# Fitting a minibinder to an XdhC family protein

The surface this minibinder covers is made of short stretches of helix and the loops beside them. It is rich in arginine, with histidine, glutamine, phenylalanine and threonine among the uncharged residues. It belongs to an XdhC family protein from an uncultured Senegalimassilia species, and the sequence given here may be just one domain.

Target sequence: MAYAARFLAGSRRGVRRRACGQRHRFGPVARGFSCTLFDCRPEFANAGKAHGAQQTVVGDYNDIAASLTLDERDYVLVMTHSHQHDFAVLEQVLRQPLAYVGFMGSRRKVATARERMLEAGIPGSALDAVHMPIGLDIKAETPEEIAVSIAAECILHRAAR

The binder has 63 residues and meets this surface with three strands and a helix.

Starting binder: QESVEILDSNEEPIENGVKLYFDYLFRGRDMFGEVIVTDPNITVAEIKAQLIAQARAEIEAEQ

Co-folded model of the target and the binder:
Amino acid sequence: MAYAARFLAGSRRGVRRRACGQRHRFGPVARGFSCTLFDCRPEFANAGKAHGAQQTVVGDYNDIAASLTLDERDYVLVMTHSHQHDFAVLEQVLRQPLAYVGFMGSRRKVATARERMLEAGIPGSALDAVHMPIGLDIKAETPEEIAVSIAAECILHRAAR
Amino acid sequence: QESVEILDSNEEPIENGVKLYFDYLFRGRDMFGEVIVTDPNITVAEIKAQLIAQARAEIEAEQ
């Protein structure tokens, strides 16, 4: 059974800096999963392959299904660093069964995301299954350590299925 | 550090005012913040001060 991770990533500013930071976040996960990077910008698609993504998709954060097919085997990682994109993506992906959904954000951002998803009609039970904030709590401080925490969580989830 | 760089913002009306959402930088870190505005005379400086306070609290809680 092939396991796939779908990185819904990107940023309005600091694109090149965030792409470099994302390099550390893809590497560990790519070793255990077939990784797809979704982004609205073509330059990130090229950078994603250089950072270990097996496939890249350029698409609209407001209509993910137009360019990326998801199913119940997919691990979806939401980390665009734009709250508007993150919330739009989260709402769309939670309306279908997935193996794993992780959401990157501070405690405040996570609380807001939950509020907005409930207002949008997402069941509380679906939200309880979301890993938010994403990653195991290993007291990670650096982008590289954060990537390890995320990869470890995905591996643990895979093993527990 | 006592400055923030606003990267993105939006507002939503609420019963007694507006709720503002922000993506911002504080000490080079990506931050997310909320400010509820019920006083129409609130200043940008007051909003930024709340964002700084939120960022400091989040950083302290990580210890």

All structures and binding effects described here are computed, and none is measured. Each variant is built on the current lead, the best design so far, and compared with it. Residues belong to the binder unless marked as the target's.

## 1. F22T

F22, on the second strand, only grazes target H83. What is the effect of F22T on binding?

Negative, by prediction, so the starting design remains the current lead. The variant cannot be placed reliably on the target. Such a faint contact hardly explains this; perhaps the ring supports the binder's own fold.

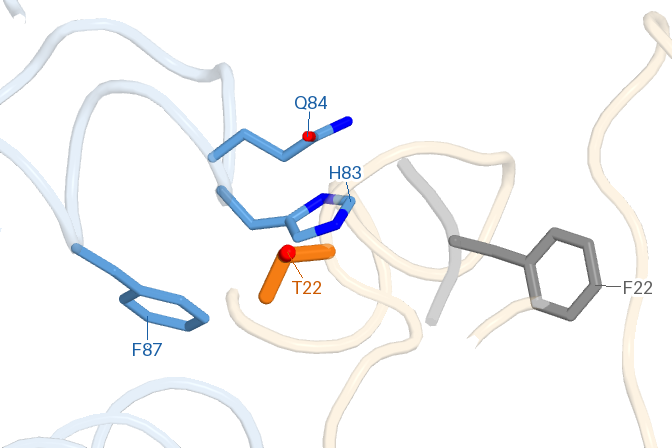
F22T beside target H83, Q84 and F87, with the old side chain gray, the new one orange and target residues blue. Only one of the repeated predictions is pictured each time, with dashes for its possible hydrogen bonds; the text follows the consensus of the predictions, so the two can differ.

## 2. D8N, E12N and Q54L

D8 hydrogen-bonds to target Q84, E12 forms a salt bridge with target R116, and Q54 lies against target R108 and hydrogen-bonds to it. Does the variant with D8N, E12N and Q54L enhance binding?

No, it is predicted to reduce binding and is dropped. No dependable pose emerges. Removing negative charge and a polar amide plausibly suits an arginine-rich surface poorly, though no single change can be blamed.

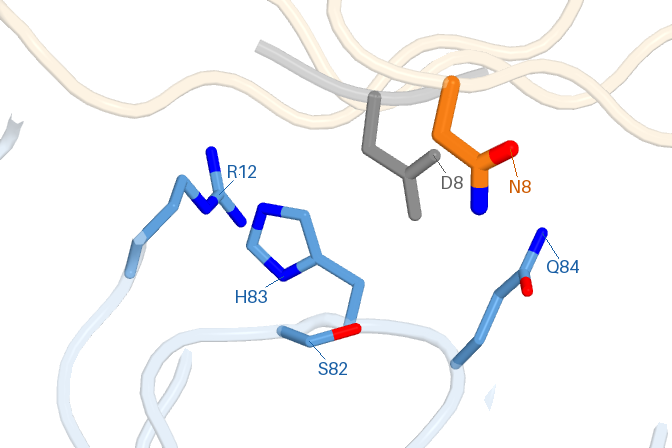
D8N with target R12, S82, H83 and Q84.

## 3. E58D

E58, on the helix, forms a salt bridge with target R108. Is binding increased, decreased or unchanged by E58D?

Increased, in the model, and the variant becomes the current lead. D58 keeps the salt bridge and also rests against target R108. Aspartate is one methylene shorter than glutamate, so it may hold the same charge in a snugger, less mobile arrangement.

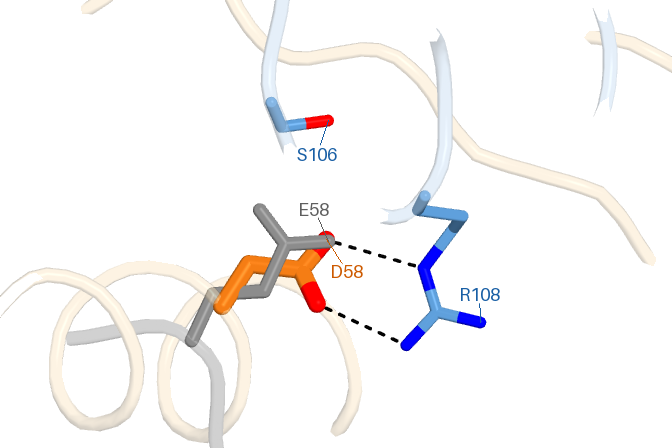
E58D with target S106 and R108.

## 4. K19R and Q54M

K19, on the second strand, makes a salt bridge with target E115, while Q54 leans on target R108. Are K19R and Q54M worth making together?

Probably not; binding is predicted to fall steeply, and neither is kept. The modelled placement is too uncertain to give contacts. Methionine may be a poorer neighbour for arginine than a polar amide, but the changes cannot be separated here.

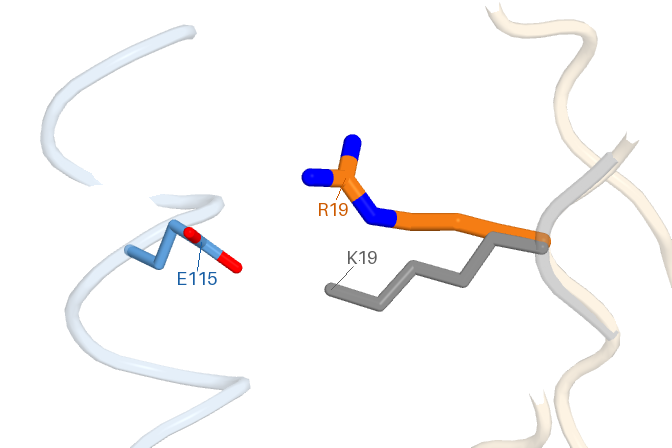
K19R with target E115.

## 5. N10D, K19R and E34P

N10, on the first strand, hydrogen-bonds to target H83 and touches target Q84. K19 pairs with target E115, and E34, on the third strand, hydrogen-bonds to target T112. True or false: would N10D, K19R and E34P together boost affinity?

True, predicted affinity goes up, and all three join the current lead. The binder shifts. D10 contacts target H83 and hydrogen-bonds to the backbone of target H83 and Q84, a natural role for a carboxylate. R19 bridges to target E119, although it nears the like charge of target R116. P34 sits against target R108 and T112.

Elsewhere, Y21 trades target T112 for target Q84 and F87, E12 settles against target R116, and D8 loses its hydrogen bond. The gain may come from this whole rearrangement.

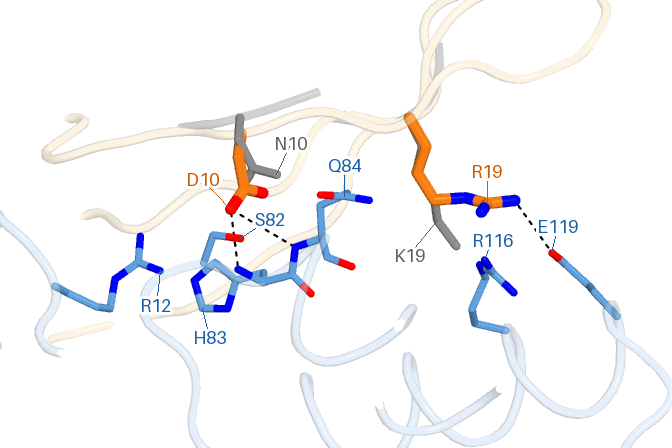
N10D and K19R with target S82, H83, Q84, R116 and E119.

## 6. P34I

P34 rests on target R108 and T112. Does P34I gain or lose affinity compared with the current lead?

It loses predicted affinity, so proline stays. I34 retains only target T112. Y21 gains a hydrogen bond to target R116, but R19 loses its bridge to target E119, and packing is lost between E12 and target R116 and between F32 and target F87. The branch next to isoleucine's backbone may disturb how the sheet sits.

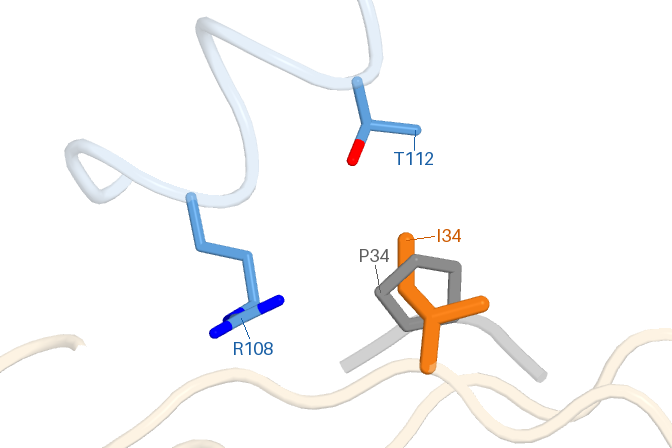
P34I with target R108 and T112.

## 7. D8E

D8 now has no lasting contact with the target. What does D8E do to binding?

Nothing, as far as the prediction shows, and D8 is retained. The longer E8 reaches target G14, but a charged side chain touching glycine probably buries too little surface to matter.

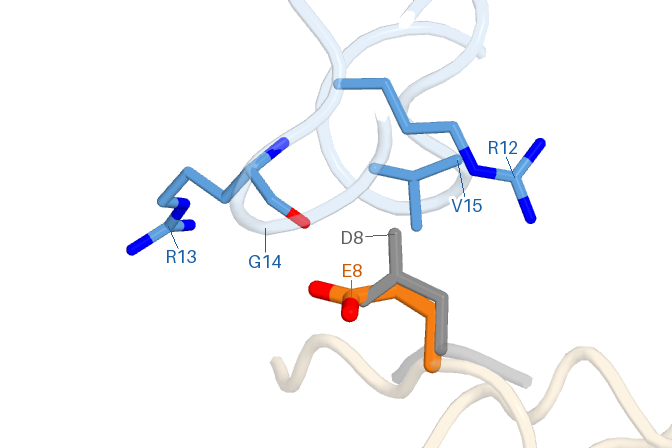
D8E with target R12, R13, G14 and V15.

## 8. P34L

The ring of P34 contacts target R108 and T112. Does P34L enhance binding?

No, computed binding is essentially unaltered, and the current lead stands. L34 merely brushes target T112, while R19 gains packing against target R116, which may compensate. Leucine and isoleucine both give up target R108, so that loss alone seems not to explain the isoleucine result.

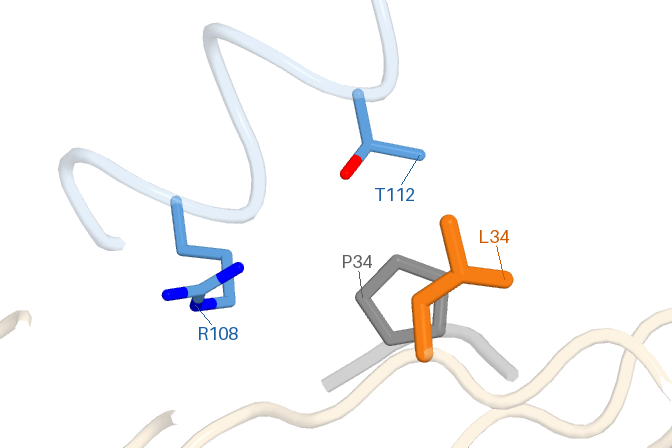
P34L with target R108 and T112.

## 9. Y21E, D30N and M31Y

Y21 lies across target H83, Q84 and F87. D30 touches target R16 and forms a salt bridge with it, while M31 has no regular partner. Do Y21E, D30N and M31Y leave binding increased, decreased or unchanged?

Greatly decreased, by prediction; the variant finds no reliable pose and is discarded. Replacing an aromatic ring with a charge beside target F87 is a likely cost, as is neutralizing D30, but their shares are unknown.

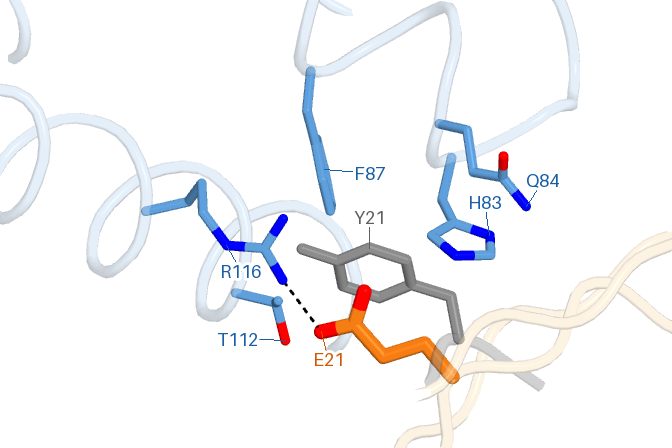
Y21E with target H83, Q84, F87, T112 and R116.

## 10. D10L and D23Y

D10 hydrogen-bonds to the backbone of target H83 and Q84. D23 bridges to target R12 and both touches and hydrogen-bonds to target H83. Is the combination of D10L and D23Y worth it?

Probably not; a large fall in binding is predicted, and both aspartates stay. The new contacts cannot be read with confidence. Leucine's side chain cannot hydrogen-bond and tyrosine cannot replace a salt bridge, so the pair probably dismantles the polar network around target H83.

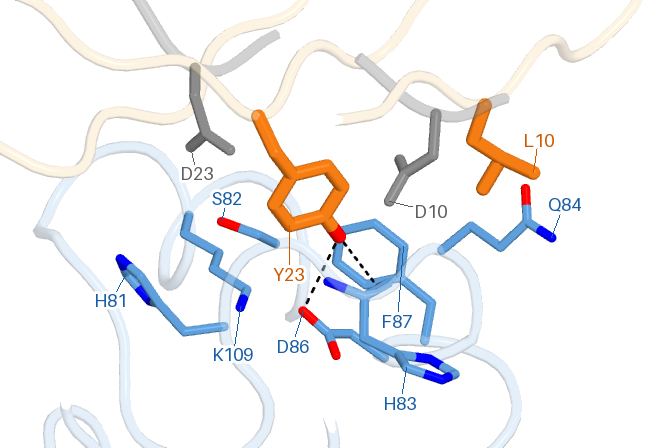
D10L and D23Y with target H81, S82, H83, Q84 and K109.

## 11. E11M and Q54E

E11 makes glancing contact with target Q84, and Q54 lies against target R108. True or false: would E11M with Q54E raise affinity?

False; predicted affinity drops sharply, no trustworthy pose appears, and the variant is set aside. The contacts do not explain this, since glutamate near arginine looks attractive. One possibility is that E54 repels D58, a helical turn away, though E11M may also contribute.

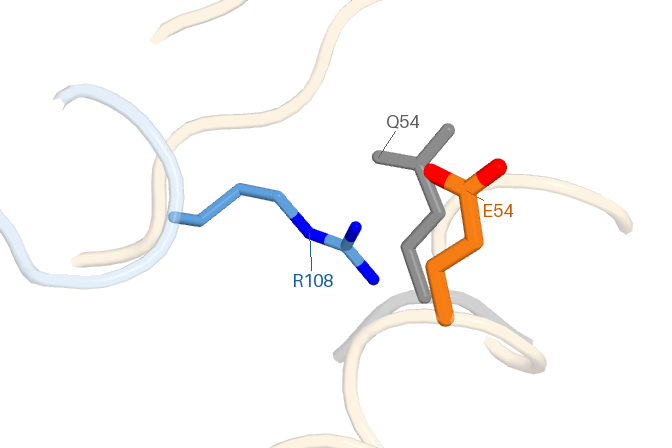
Q54E with target R108.

## 12. R19K

R19 forms a salt bridge with target E119 while sitting near the positive target R116. Does R19K gain or lose affinity?

It loses a great deal of predicted affinity, so R19 remains. The variant has no well-defined placement. Charge is conserved, which suggests that arginine's reach and broad hydrogen-bonding group matter in the current lead's pose. Lysine served in the earlier pose, where its partner was target E115.

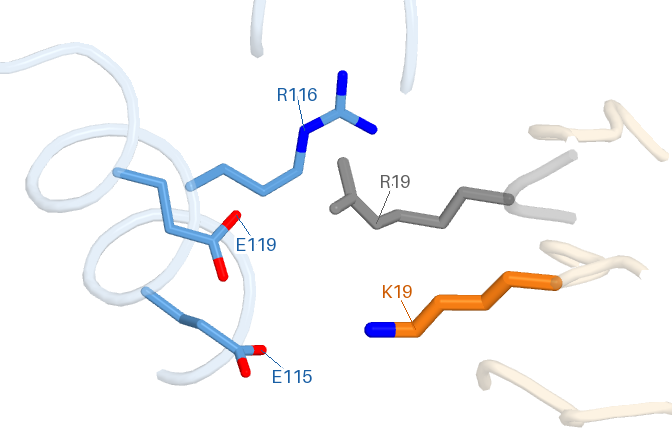
R19K with target E115, R116 and E119.

## 13. D10N and R56E

D10 holds the backbone of target H83 and Q84, whereas R56, on the helix, has no consistent target contact. What is the effect of D10N with R56E?

Negative, in the model, and neither change is adopted. N10 hydrogen-bonds to target H83 and touches target Q84, but the backbone bonds disappear. The binder shifts and regains early contacts, D8 with target Q84 and Y21 with target T112. This suggests that D10 anchors the newer pose, although an effect of R56E cannot be excluded.

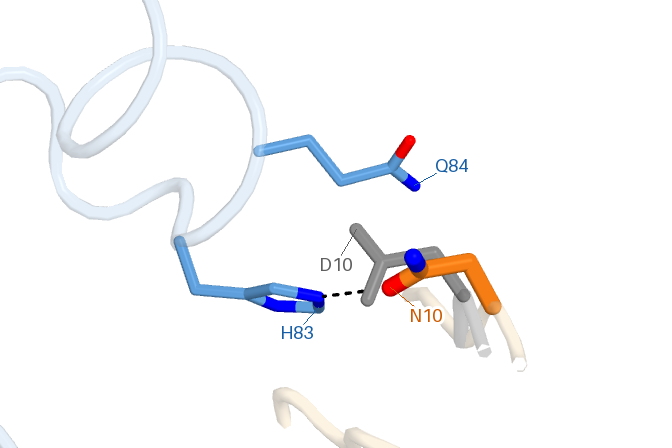
D10N with target H83 and Q84.

## 14. D10N, R19K and D58E

D10 bonds to the backbone of target H83 and Q84, R19 pairs with target E119, and D58 pairs with target R108. Does combining D10N, R19K and D58E enhance binding?

No, it greatly reduces predicted binding, and the current lead is unchanged. No convincing pose is found. These reversions leave E34P as the only difference from the start, so proline alone appears unable to sustain the gains.

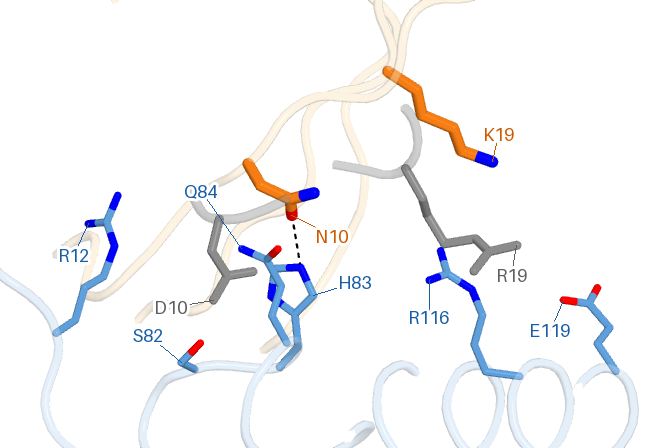
D10N and R19K with target S82, H83, Q84, R116 and E119.

## 15. E62D

E62, near the end of the helix, just reaches target R107. Is binding increased, decreased or unchanged by E62D?

About unchanged, as computed, so E62 stays. D62 does form a salt bridge with target R107. An exposed ion pair near a chain end may earn little more than it costs in lost hydration and mobility.

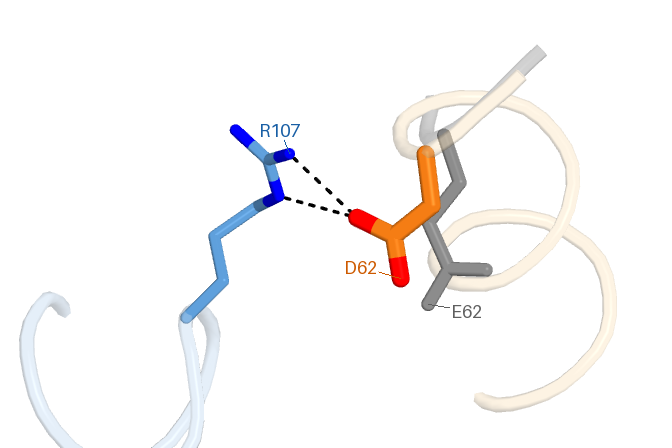
E62D with target R107.

## 16. D8Y and D30E

D8 lacks a stable target partner, and D30 lies against target R16 in a salt bridge. Are D8Y and D30E worth making?

Probably, yes. A gain in binding is predicted, and both enter the current lead. Y8 settles onto target S82 and H83, while E30 only skims target R16 and R18. The added aromatic packing is a plausible source of the gain, outweighing the lost salt bridge, but neither change is tested alone.

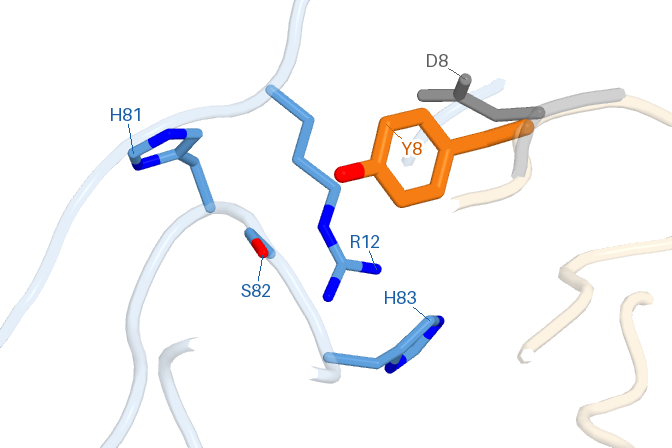
D8Y with target R12, H81, S82 and H83.

## 17. D58Y

D58 both rests on target R108 and pairs with its charge. True or false: would D58Y boost affinity?

False; modelled affinity goes far down, and D58 is kept. Y58 still contacts target R108 but offers no salt bridge. P34 and Q54 lose their packing against that arginine, although Q54 gains a hydrogen bond to it. This site seems to favor a compact negative side chain over a bulky ring.

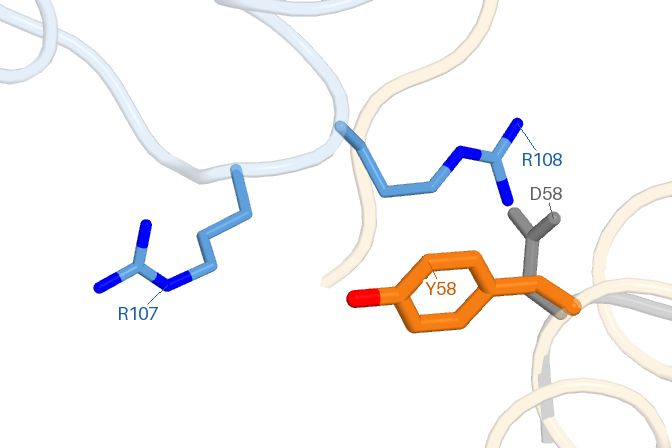
D58Y with target R107 and R108.

## 18. L7F and D10N

L7 lightly touches target R16. D10 now hydrogen-bonds to target S82 as well as the backbone of target H83 and Q84, and nestles against those last two. Does the variant with L7F and D10N gain or lose affinity?

It loses heavily in predicted affinity and is not carried forward. Its position on the target is unresolved. A neutral amide probably holds this backbone less well than a carboxylate, in line with the other D10N variants, though L7F may add to the loss.

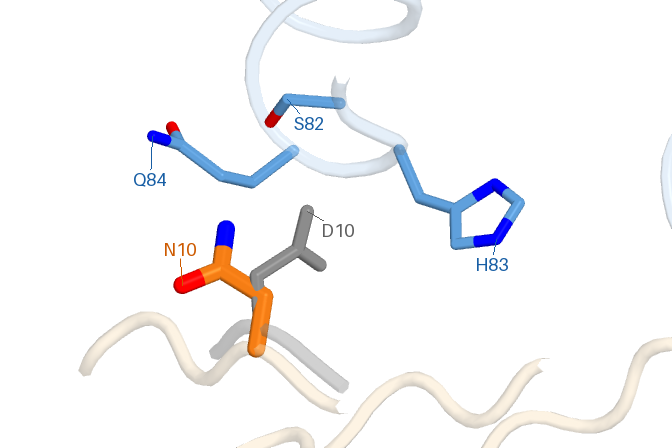
D10N with target S82, H83 and Q84.

## The best design and what this target wants

The best design is variant 16, carrying D8Y, N10D, K19R, D30E, E34P and E58D. It is predicted to bind far better than the start, and its interface is modelled with confidence.

Final binder: QESVEILYSDEEPIENGVRLYFDYLFRGREMFGPVIVTDPNITVAEIKAQLIAQARADIEAEQ

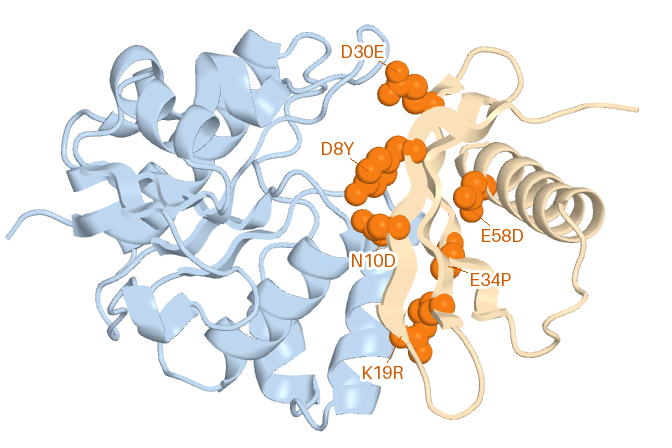
The whole final complex, with the target pale blue, the binder pale orange and side chains that differ from the start as orange spheres.

Around target S82, H83 and Q84, the predictions favor short acids flanked by aromatic rings. D10 bonds to the backbone, and D23 engages target H83, R12 and R17. Y8 and Y21 cover this patch, while F32 spans target H83, R108, K109 and T112. Support for these choices comes from contacts and combined changes, and F32 is never varied.

Single changes give firmer evidence elsewhere. Facing target R108, position 58 favors aspartate over glutamate or tyrosine. Facing target E119, position 19 favors arginine over lysine in the final pose. E12 supplies an acid for target R116, and Q54 and P34 flank target R108, with leucine tolerated at position 34.

The predictions argue against isoleucine at 34 and against removing the acids at 10, 12, 23 or 58 or the ring at 21. F22 is best left alone despite its slight contact, and so is Q54, although it is only ever replaced alongside other changes. Extra contacts at the rim, such as those of E8 or D62, bring no predicted gain.